# Side-chain swaps in a nanobody designed against a DUF2795 protein

The target was a DUF2795 domain-containing protein from Streptomycetaceae.

Target sequence: MDSAVHALRGRGLNPTDLHIALAGITYPARPSELADYARQRNADEQLVALLAALPDMPIVGPNQVCMAVFGRHAQIQGNP

Starting nanobody (the binder), numbered sequentially along the chain: QVQLQESGGGLVQAGGSLRLSCAASGSISNALYLTWYRQAPGKQREWVATMFLSGFIMYASSVEGRFTLSRDNAKNTVYLQMNSLKPEDTAVYYCNLHDLSGNYWGQGTQVTVSS

Co-folded model of the target and the binder:
Amino acid sequence: MDSAVHALRGRGLNPTDLHIALAGITYPARPSELADYARQRNADEQLVALLAALPDMPIVGPNQVCMAVFGRHAQIQGNP
Amino acid sequence: QVQLQESGGGLVQAGGSLRLSCAASGSISNALYLTWYRQAPGKQREWVATMFLSGFIMYASSVEGRFTLSRDNAKNTVYLQMNSLKPEDTAVYYCNLHDLSGNYWGQGTQVTVSS
């Protein structure tokens, strides 16, 4: 269950990278909007690919994305 | 390559239950997202529920409390238990698996809920 999480950690990606990449975005947002926003902010292409691969559902905050991908919350400014 | 096959659809009266199955031709233990979508005639495809690699599960508000998503890694199968079915749940239900190698879809199974 944790194999993709371990692969992400091996690439140096962590929850903080996700929150930095999505800082300032307006929620709710769709995965394609998250990916496009992150790409425009020059986020790591692996992170962009993971955001684009999220199921097409309304994302109501950054903690949902972080929990879905990393299985835990990260310390972020502002939103849950 | 992973092939997905849905089953368990059918005709059921409102208030009834069905369990959908999605059998994968390969391991699902490393799947990033295991998702059910549905599409009713003349409507856009609608997200129903997802199990994430972390084990976290999310449901659409329209089905939360009535549907339960689960998996059996030994059988490489994902299940959607649908209880308290309503006519508005009538749709073709699609299983979707996304992992690092690709994005895979089943062919769908029809669920029809009569009033």

All structures and binding outcomes below are computed predictions, with no affinity measurements behind them.

## p.Asn30Leu

Binder Asn30, in CDR1, hydrogen-bonded to target Ser3. In this model, p.Asn30Leu appeared to leave the binder no better or worse at binding. Leucine could not keep that bond and only grazed target Ala4, suggesting that the bond contributed little. The starting design was retained.

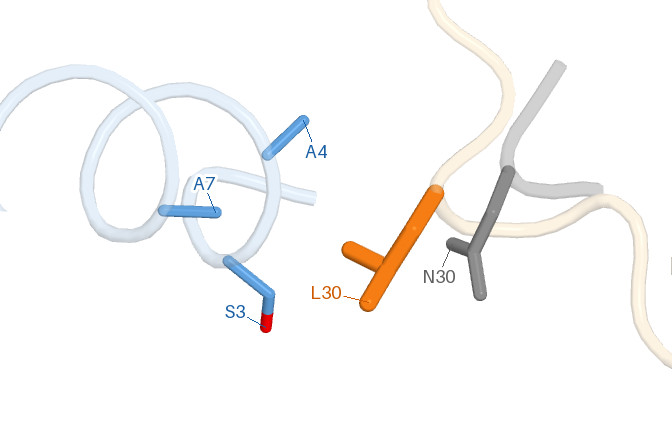
Close-up of p.Asn30Leu with target Ser3, Ala4 and Ala7, showing the old side chain in gray, the new one in orange and target residues in blue. Here and below, any dashes link polar atoms that lie close in one sampled model; a bond that most other predictions lack is treated as absent in the text.

## p.Leu53Met

Binder Leu53, in CDR2, packed against Ala4 in a target helix. The swap had essentially no effect on predicted binding and was not kept. Methionine made only glancing contact with target Leu8, so the packing on Ala4 seemed dispensable.

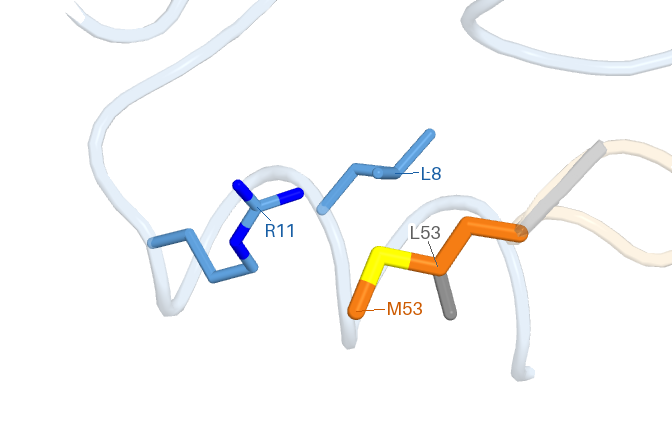
The p.Leu53Met swap near target Leu8 and Arg11, with the old binder overlaid on the new pose.

## p.Thr50Tyr

Binder Thr50, in CDR2, rested on Pro55 in a target loop. The p.Thr50Tyr form was predicted to grip the target less tightly than the starting design and was dropped. It had no reliable pose, although a bulky ring could plausibly have crowded a space suited to threonine.

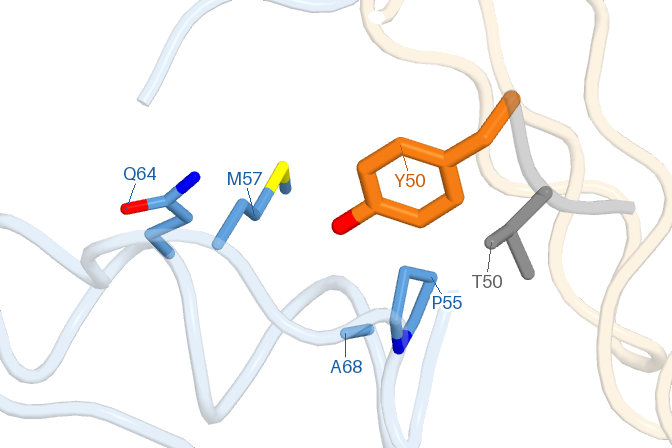
The p.Thr50Tyr swap with target Pro55, Met57, Gln64 and Ala68.

## p.Phe52Tyr

Binder Phe52, in CDR2, lay against target Pro55, Met57 and Ala68. With p.Phe52Tyr introduced, the computed verdict for binding was impairment, and the swap was rejected. The binder could not be placed with confidence. The added hydroxyl may have made an already large side chain too long for the site.

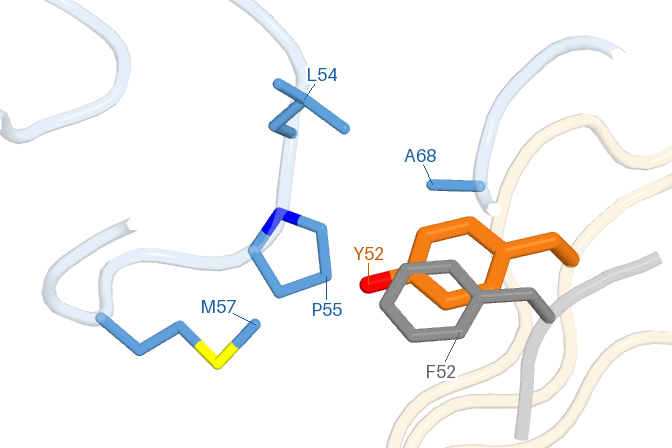
The p.Phe52Tyr swap with target Leu54, Pro55, Met57 and Ala68.

## p.Ser54Ile

Binder Ser54, in CDR2, brushed target Met67 and Gly71. In this model, p.Ser54Ile appeared to leave the binder worse at binding, and it was set aside. Its pose was uncertain, but a branched, nonpolar group may have been ill suited to the polar backbone around Gly71.

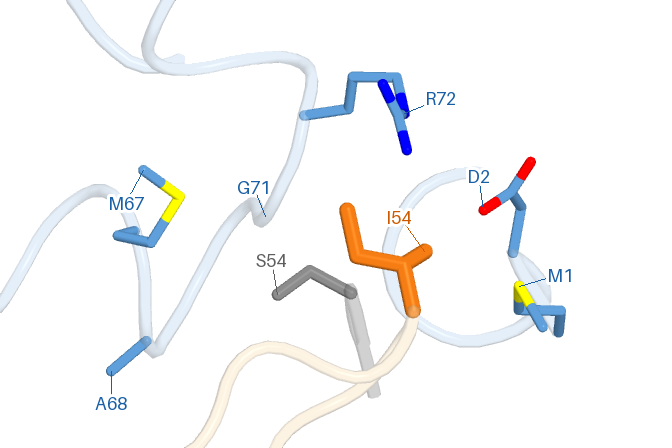
The p.Ser54Ile swap with target Met1, Asp2, Met67, Ala68, Gly71 and Arg72.

## p.Thr50Asn

This design replaced binder Thr50, which contacted target Pro55, with an amide side chain. The swap weakened predicted binding, gave no dependable pose and was discarded. Since both tyrosine and asparagine fared worse, the position probably needed threonine's compact shape and its methyl group, which suits a proline ring.

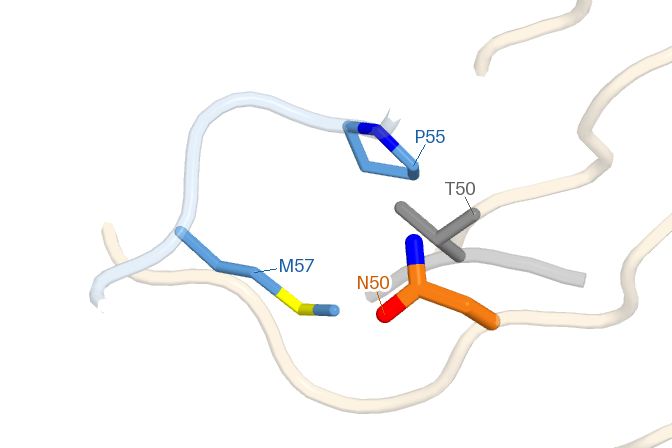
The p.Thr50Asn swap with target Pro55 and Met57.

## p.Met58Tyr + p.His98Leu

Binder Met58, in CDR2, packed against target Met57 and Gln64, while binder His98, in CDR3, touched target Ala53. The doubly swapped form was predicted to grip about as tightly as the starting design, which stayed in place. Tyr58 and Leu98 kept the same partners. Both probably supplied adequate nonpolar surface, though opposing effects could have cancelled.

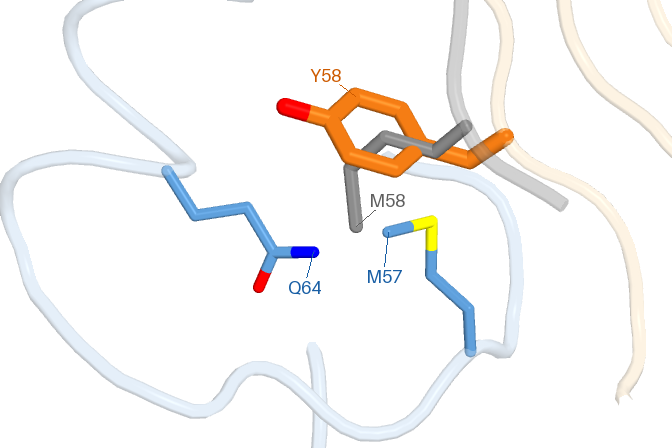
The p.Met58Tyr swap with target Met57 and Gln64.

## p.Leu53Ile

Binder Leu53, lying on target Ala4, was exchanged for its isomer. The computed verdict for binding was no appreciable change, and leucine stayed. Isoleucine also packed on Ala4. Together with the methionine result, this suggested little preference among nonpolar side chains of this size.

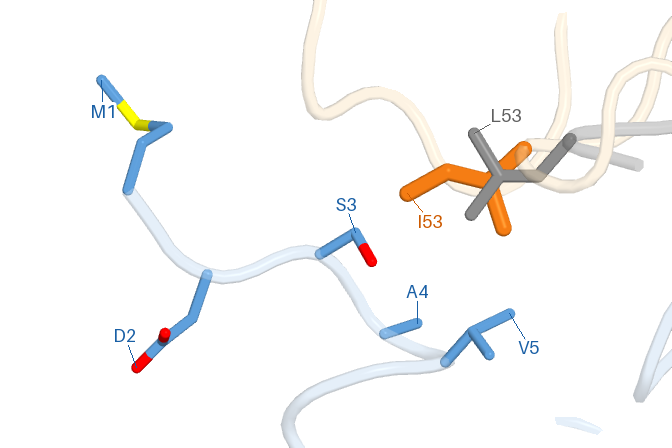
The p.Leu53Ile swap with target Met1, Asp2, Ser3, Ala4 and Val5.

## p.Leu53Ala + p.Ser54Asn

Binder Leu53 packed on target Ala4, and its neighbour Ser54 skimmed target Met67 and Gly71. In this model, the pair of swaps appeared to leave the binder better at binding, and this became the best design so far. Binder Ala53 had no persistent contact, Asn54 settled against target Gly71, and binder Phe52 lost its contact with target Pro55. A longer polar group at 54 may have fitted the target loop better, but the effects of the two swaps could not be separated.

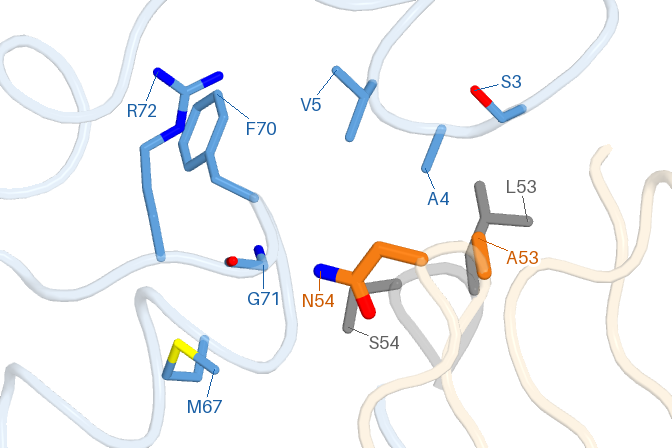
The p.Leu53Ala + p.Ser54Asn swaps with target Ser3, Ala4, Val5, Met67, Phe70, Gly71 and Arg72.

## p.Tyr33Phe

Binder Tyr33, in CDR1, packed against target Ala53, Leu54 and Pro55. Its starting hydrogen bond to the backbone of target Leu50 was absent from the best design so far. The swap improved predicted binding and was carried forward. Phenylalanine kept the same packing partners, so the gain may have come from removing an unpaired hydroxyl from a nonpolar patch.

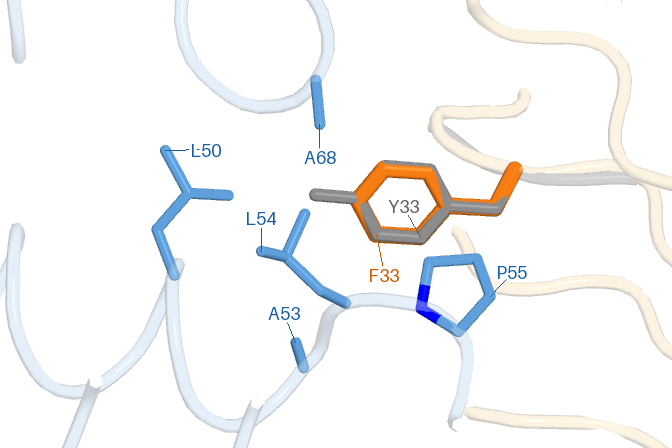
The p.Tyr33Phe swap with target Leu50, Ala53, Leu54, Pro55 and Ala68, with the old binder overlaid on the new pose.

## p.Phe33Met

Binder Phe33 covered target Ala53, Leu54 and Pro55. The p.Phe33Met form was predicted to grip far less tightly than the best design so far, and phenylalanine was retained. No trustworthy pose emerged. Nonpolar character alone seemed insufficient, perhaps because a flexible chain could not replace a flat ring against the proline.

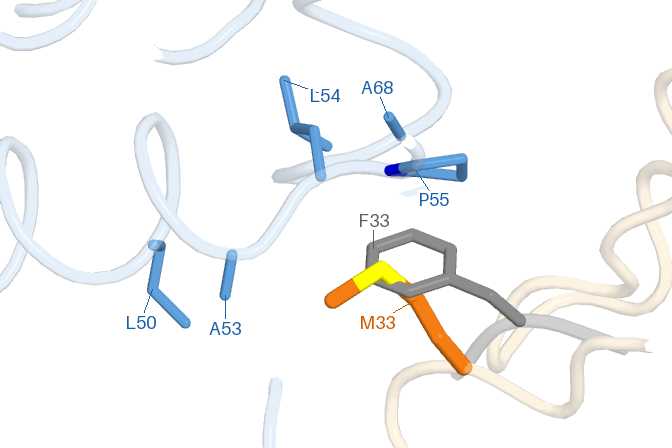
The p.Phe33Met swap with target Leu50, Ala53, Leu54, Pro55 and Ala68.

## p.Met58Gln

Binder Met58 lay against target Met57 and Gln64. With p.Met58Gln introduced, the computed verdict for binding was severe impairment, and the swap was rejected. Glutamine still touched Met57 and formed a hydrogen bond to Gln64, but the pose shifted. Given that tyrosine had been tolerated in a paired swap, the site probably valued nonpolar surface above a new polar bond.

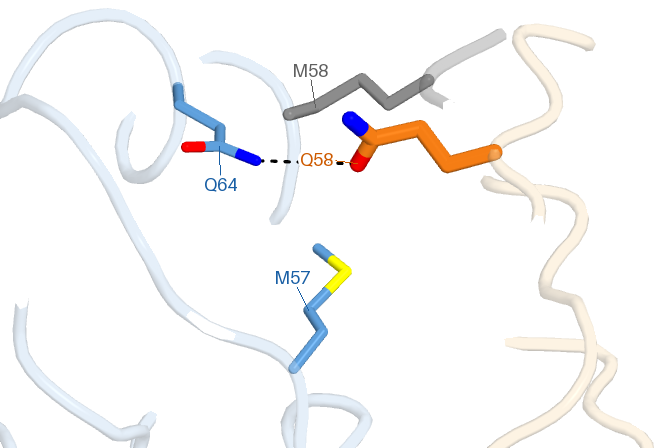
The p.Met58Gln swap with target Met57 and Gln64.

## p.Asn30Pro + p.Leu32Ile

In the best design so far, neither Asn30 nor Leu32 of the binder's CDR1 made lasting contact with the target. In this model, the swaps appeared to leave the binder worse at binding, and neither was kept. The new residues also lacked stable contacts, while the pose moved and binder Leu100 met target Ser3. The contacts did not explain the loss, though proline or isoleucine might have altered the shape of CDR1.

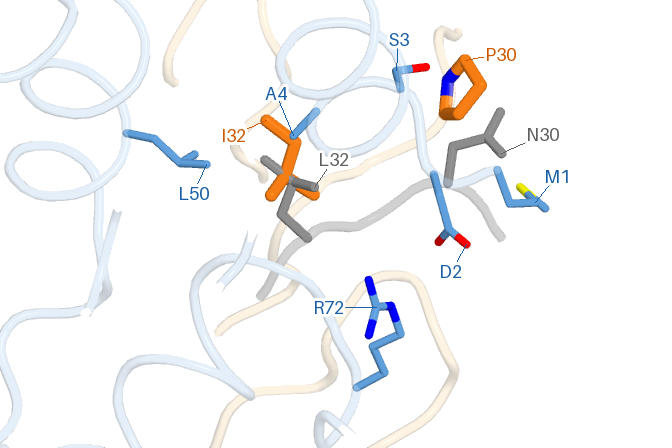
The p.Asn30Pro + p.Leu32Ile swaps with target Met1, Asp2, Ser3, Ala4, Leu50 and Arg72.

## p.Phe52Asn

Binder Phe52 by now packed only on target Ala68. The p.Phe52Asn swap greatly improved predicted binding, giving a new best design so far. Asn52 hydrogen-bonded to the backbone of target Ala68 and Gly71, where a helix gives way to a loop. Helix ends often expose carbonyl groups, which a short amide could probably reach in a way that neither phenylalanine nor tyrosine could.

The pose also shifted. Binder Leu32 gained packing on target Leu50, binder Tyr37 on target Asp56, and binder Ala53 on target Val5, while binder Met58 left target Gln64. Some of the benefit may have come from this reseating.

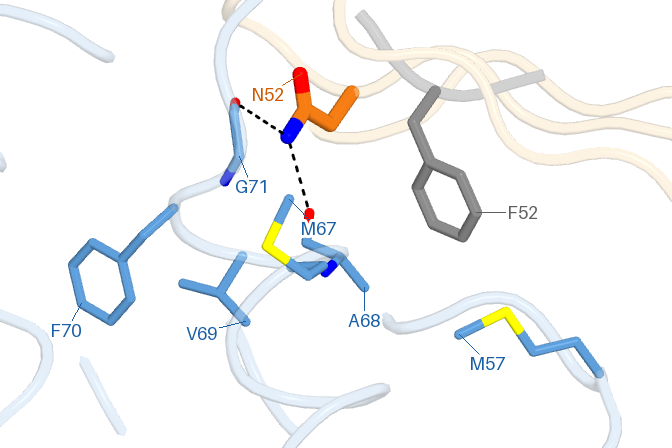
The p.Phe52Asn swap with target Met57, Met67, Ala68, Val69, Phe70 and Gly71.

## p.Asn54Ser + p.His98Val

In the best design so far, binder Asn54 hydrogen-bonded to the backbone of target Gly71 and packed on target Arg72. Binder His98 lay against target Ala53 and bonded to its backbone. The doubly swapped form was predicted to grip far less tightly and was dropped. Ser54 and Val98 barely reached those partners. Packing was also lost between binder Leu32 and target Leu50, and between the framework residues Tyr37 and Trp47 and target Asp56. Losing backbone anchors at separate sites probably loosened the interface, although neither swap was tested alone.

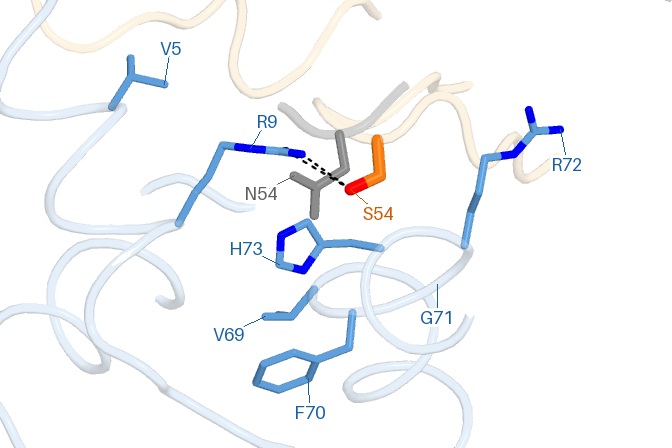
The p.Asn54Ser swap with target Val5, Arg9, Val69, Phe70, Gly71, Arg72 and His73.

## p.Ala53Ser + p.Asn54Ser

Binder Ala53 packed on target Val5, and binder Asn54 engaged target Gly71 and Arg72. With both changed to serine, the computed verdict for binding was impairment, and the pair was discarded. Ser53 only grazed Val5, while Ser54 brushed target Gly71, Arg72 and His73 without the backbone bond. Serine was probably too short at 54, and possibly too polar at 53. The loss was smaller than in the preceding design, hinting that binder His98 had also mattered there.

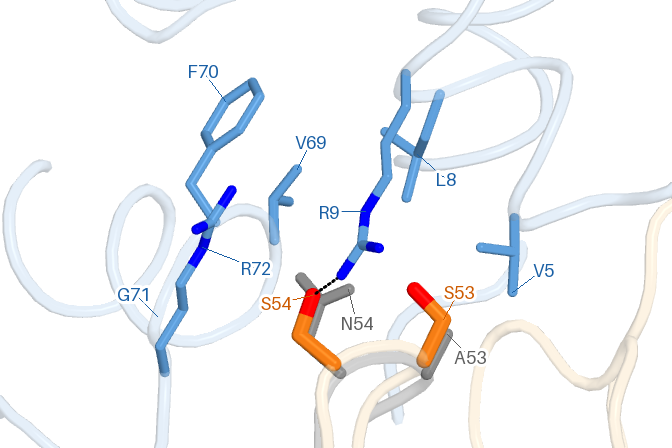
The p.Ala53Ser + p.Asn54Ser swaps with target Val5, Leu8, Arg9, Val69, Phe70, Gly71 and Arg72.

## p.Leu32Arg + p.Phe56Pro

Binder Leu32 rested on target Leu50, and binder Phe56, in CDR2, spanned target Met67, Gly71 and Arg72. In this model, the swaps appeared to leave the binder much worse at binding, and both were rejected. Arg32 bonded to the backbone of target Val69, while Pro56 retained only Met67. The pose shifted, and binder Asn52 lost its bond to Gly71. Binder Tyr37 and Trp47 also lost packing on target Asp56 and Pro58, respectively. Either the new charge or the exchange of a broad ring for backbone-constraining proline could have been responsible.

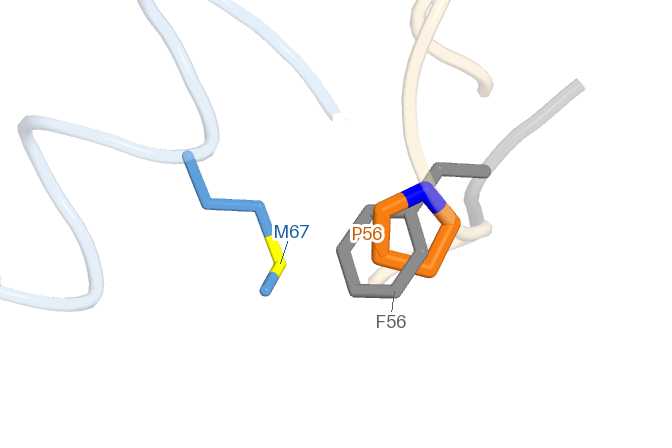
The p.Phe56Pro swap with target Met67, with the old binder overlaid on the new pose.

## p.Leu32Tyr

Binder Leu32, in contact with target Leu50, was replaced by an aromatic residue. The swap had little effect on predicted binding, and leucine was kept. Tyrosine also packed on Leu50, suggesting room for a ring. Binder Asn54 gained a bond to the backbone of target Phe70, while binder Ala53 lost contact with target Val5, changes that may have offset each other.

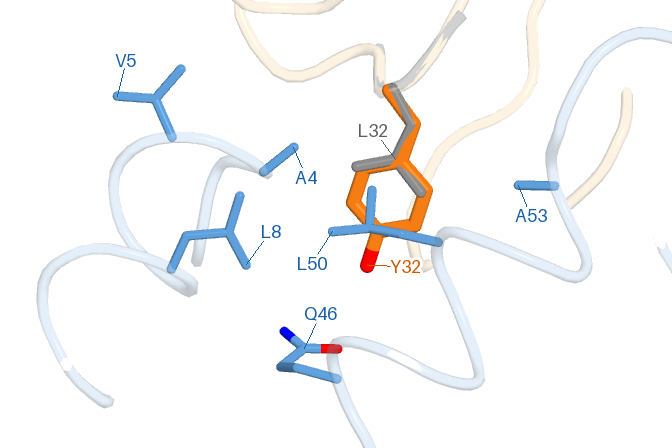
The p.Leu32Tyr swap with target Ala4, Val5, Leu8, Gln46, Leu50 and Ala53.

## The final design and the target's preferences

The best design overall carried p.Tyr33Phe + p.Phe52Asn + p.Leu53Ala + p.Ser54Asn. It was predicted to bind far better than the starting nanobody, and its interface was modelled with confidence.

Final sequence: QVQLQESGGGLVQAGGSLRLSCAASGSISNALFLTWYRQAPGKQREWVATMNANGFIMYASSVEGRFTLSRDNAKNTVYLQMNSLKPEDTAVYYCNLHDLSGNYWGQGTQVTVSS

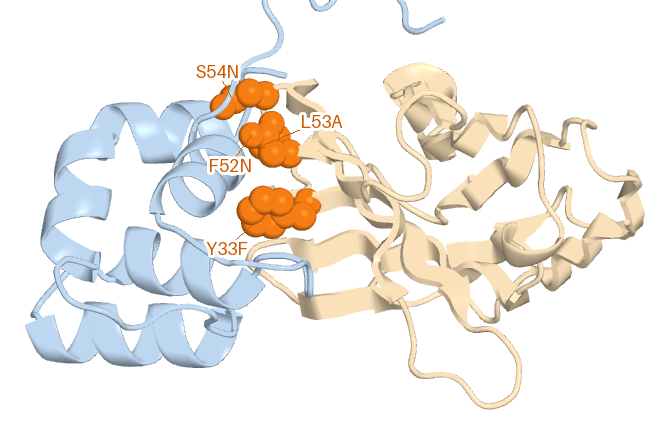
The final complex, with the target in pale blue, the binder in pale orange and the side chains that differ from the start as orange spheres.

The predictions favored nonpolar packing along target residues 53 to 58. This meant an aromatic ring, preferably phenylalanine, at binder position 33 against target Ala53, Leu54 and Pro55, compact threonine at 50 against Pro55, and a largely nonpolar side chain at 58 against target Met57. Framework Tyr37 bonded to the backbone of target Asp56 and Trp47 covered Asp56 to Pro58, though neither was varied.

Around target Ala68 and Gly71, the predictions favored short amides able to bond to the backbone: asparagine at binder position 52 and, on evidence from paired swaps, at 54. Binder Phe56 packed alongside them, and His98 provided another backbone bond at target Ala53. Binder position 32 accepted leucine or tyrosine against target Leu50, and position 53 needed no more than alanine.

The single swaps to avoid, by these predictions, were methionine at binder position 33, tyrosine or asparagine at 50, tyrosine at 52, isoleucine at 54 and glutamine at 58. Paired swaps that removed the backbone bonds of Asn54 or His98, or that put proline into CDR1 or CDR2, were also disfavored.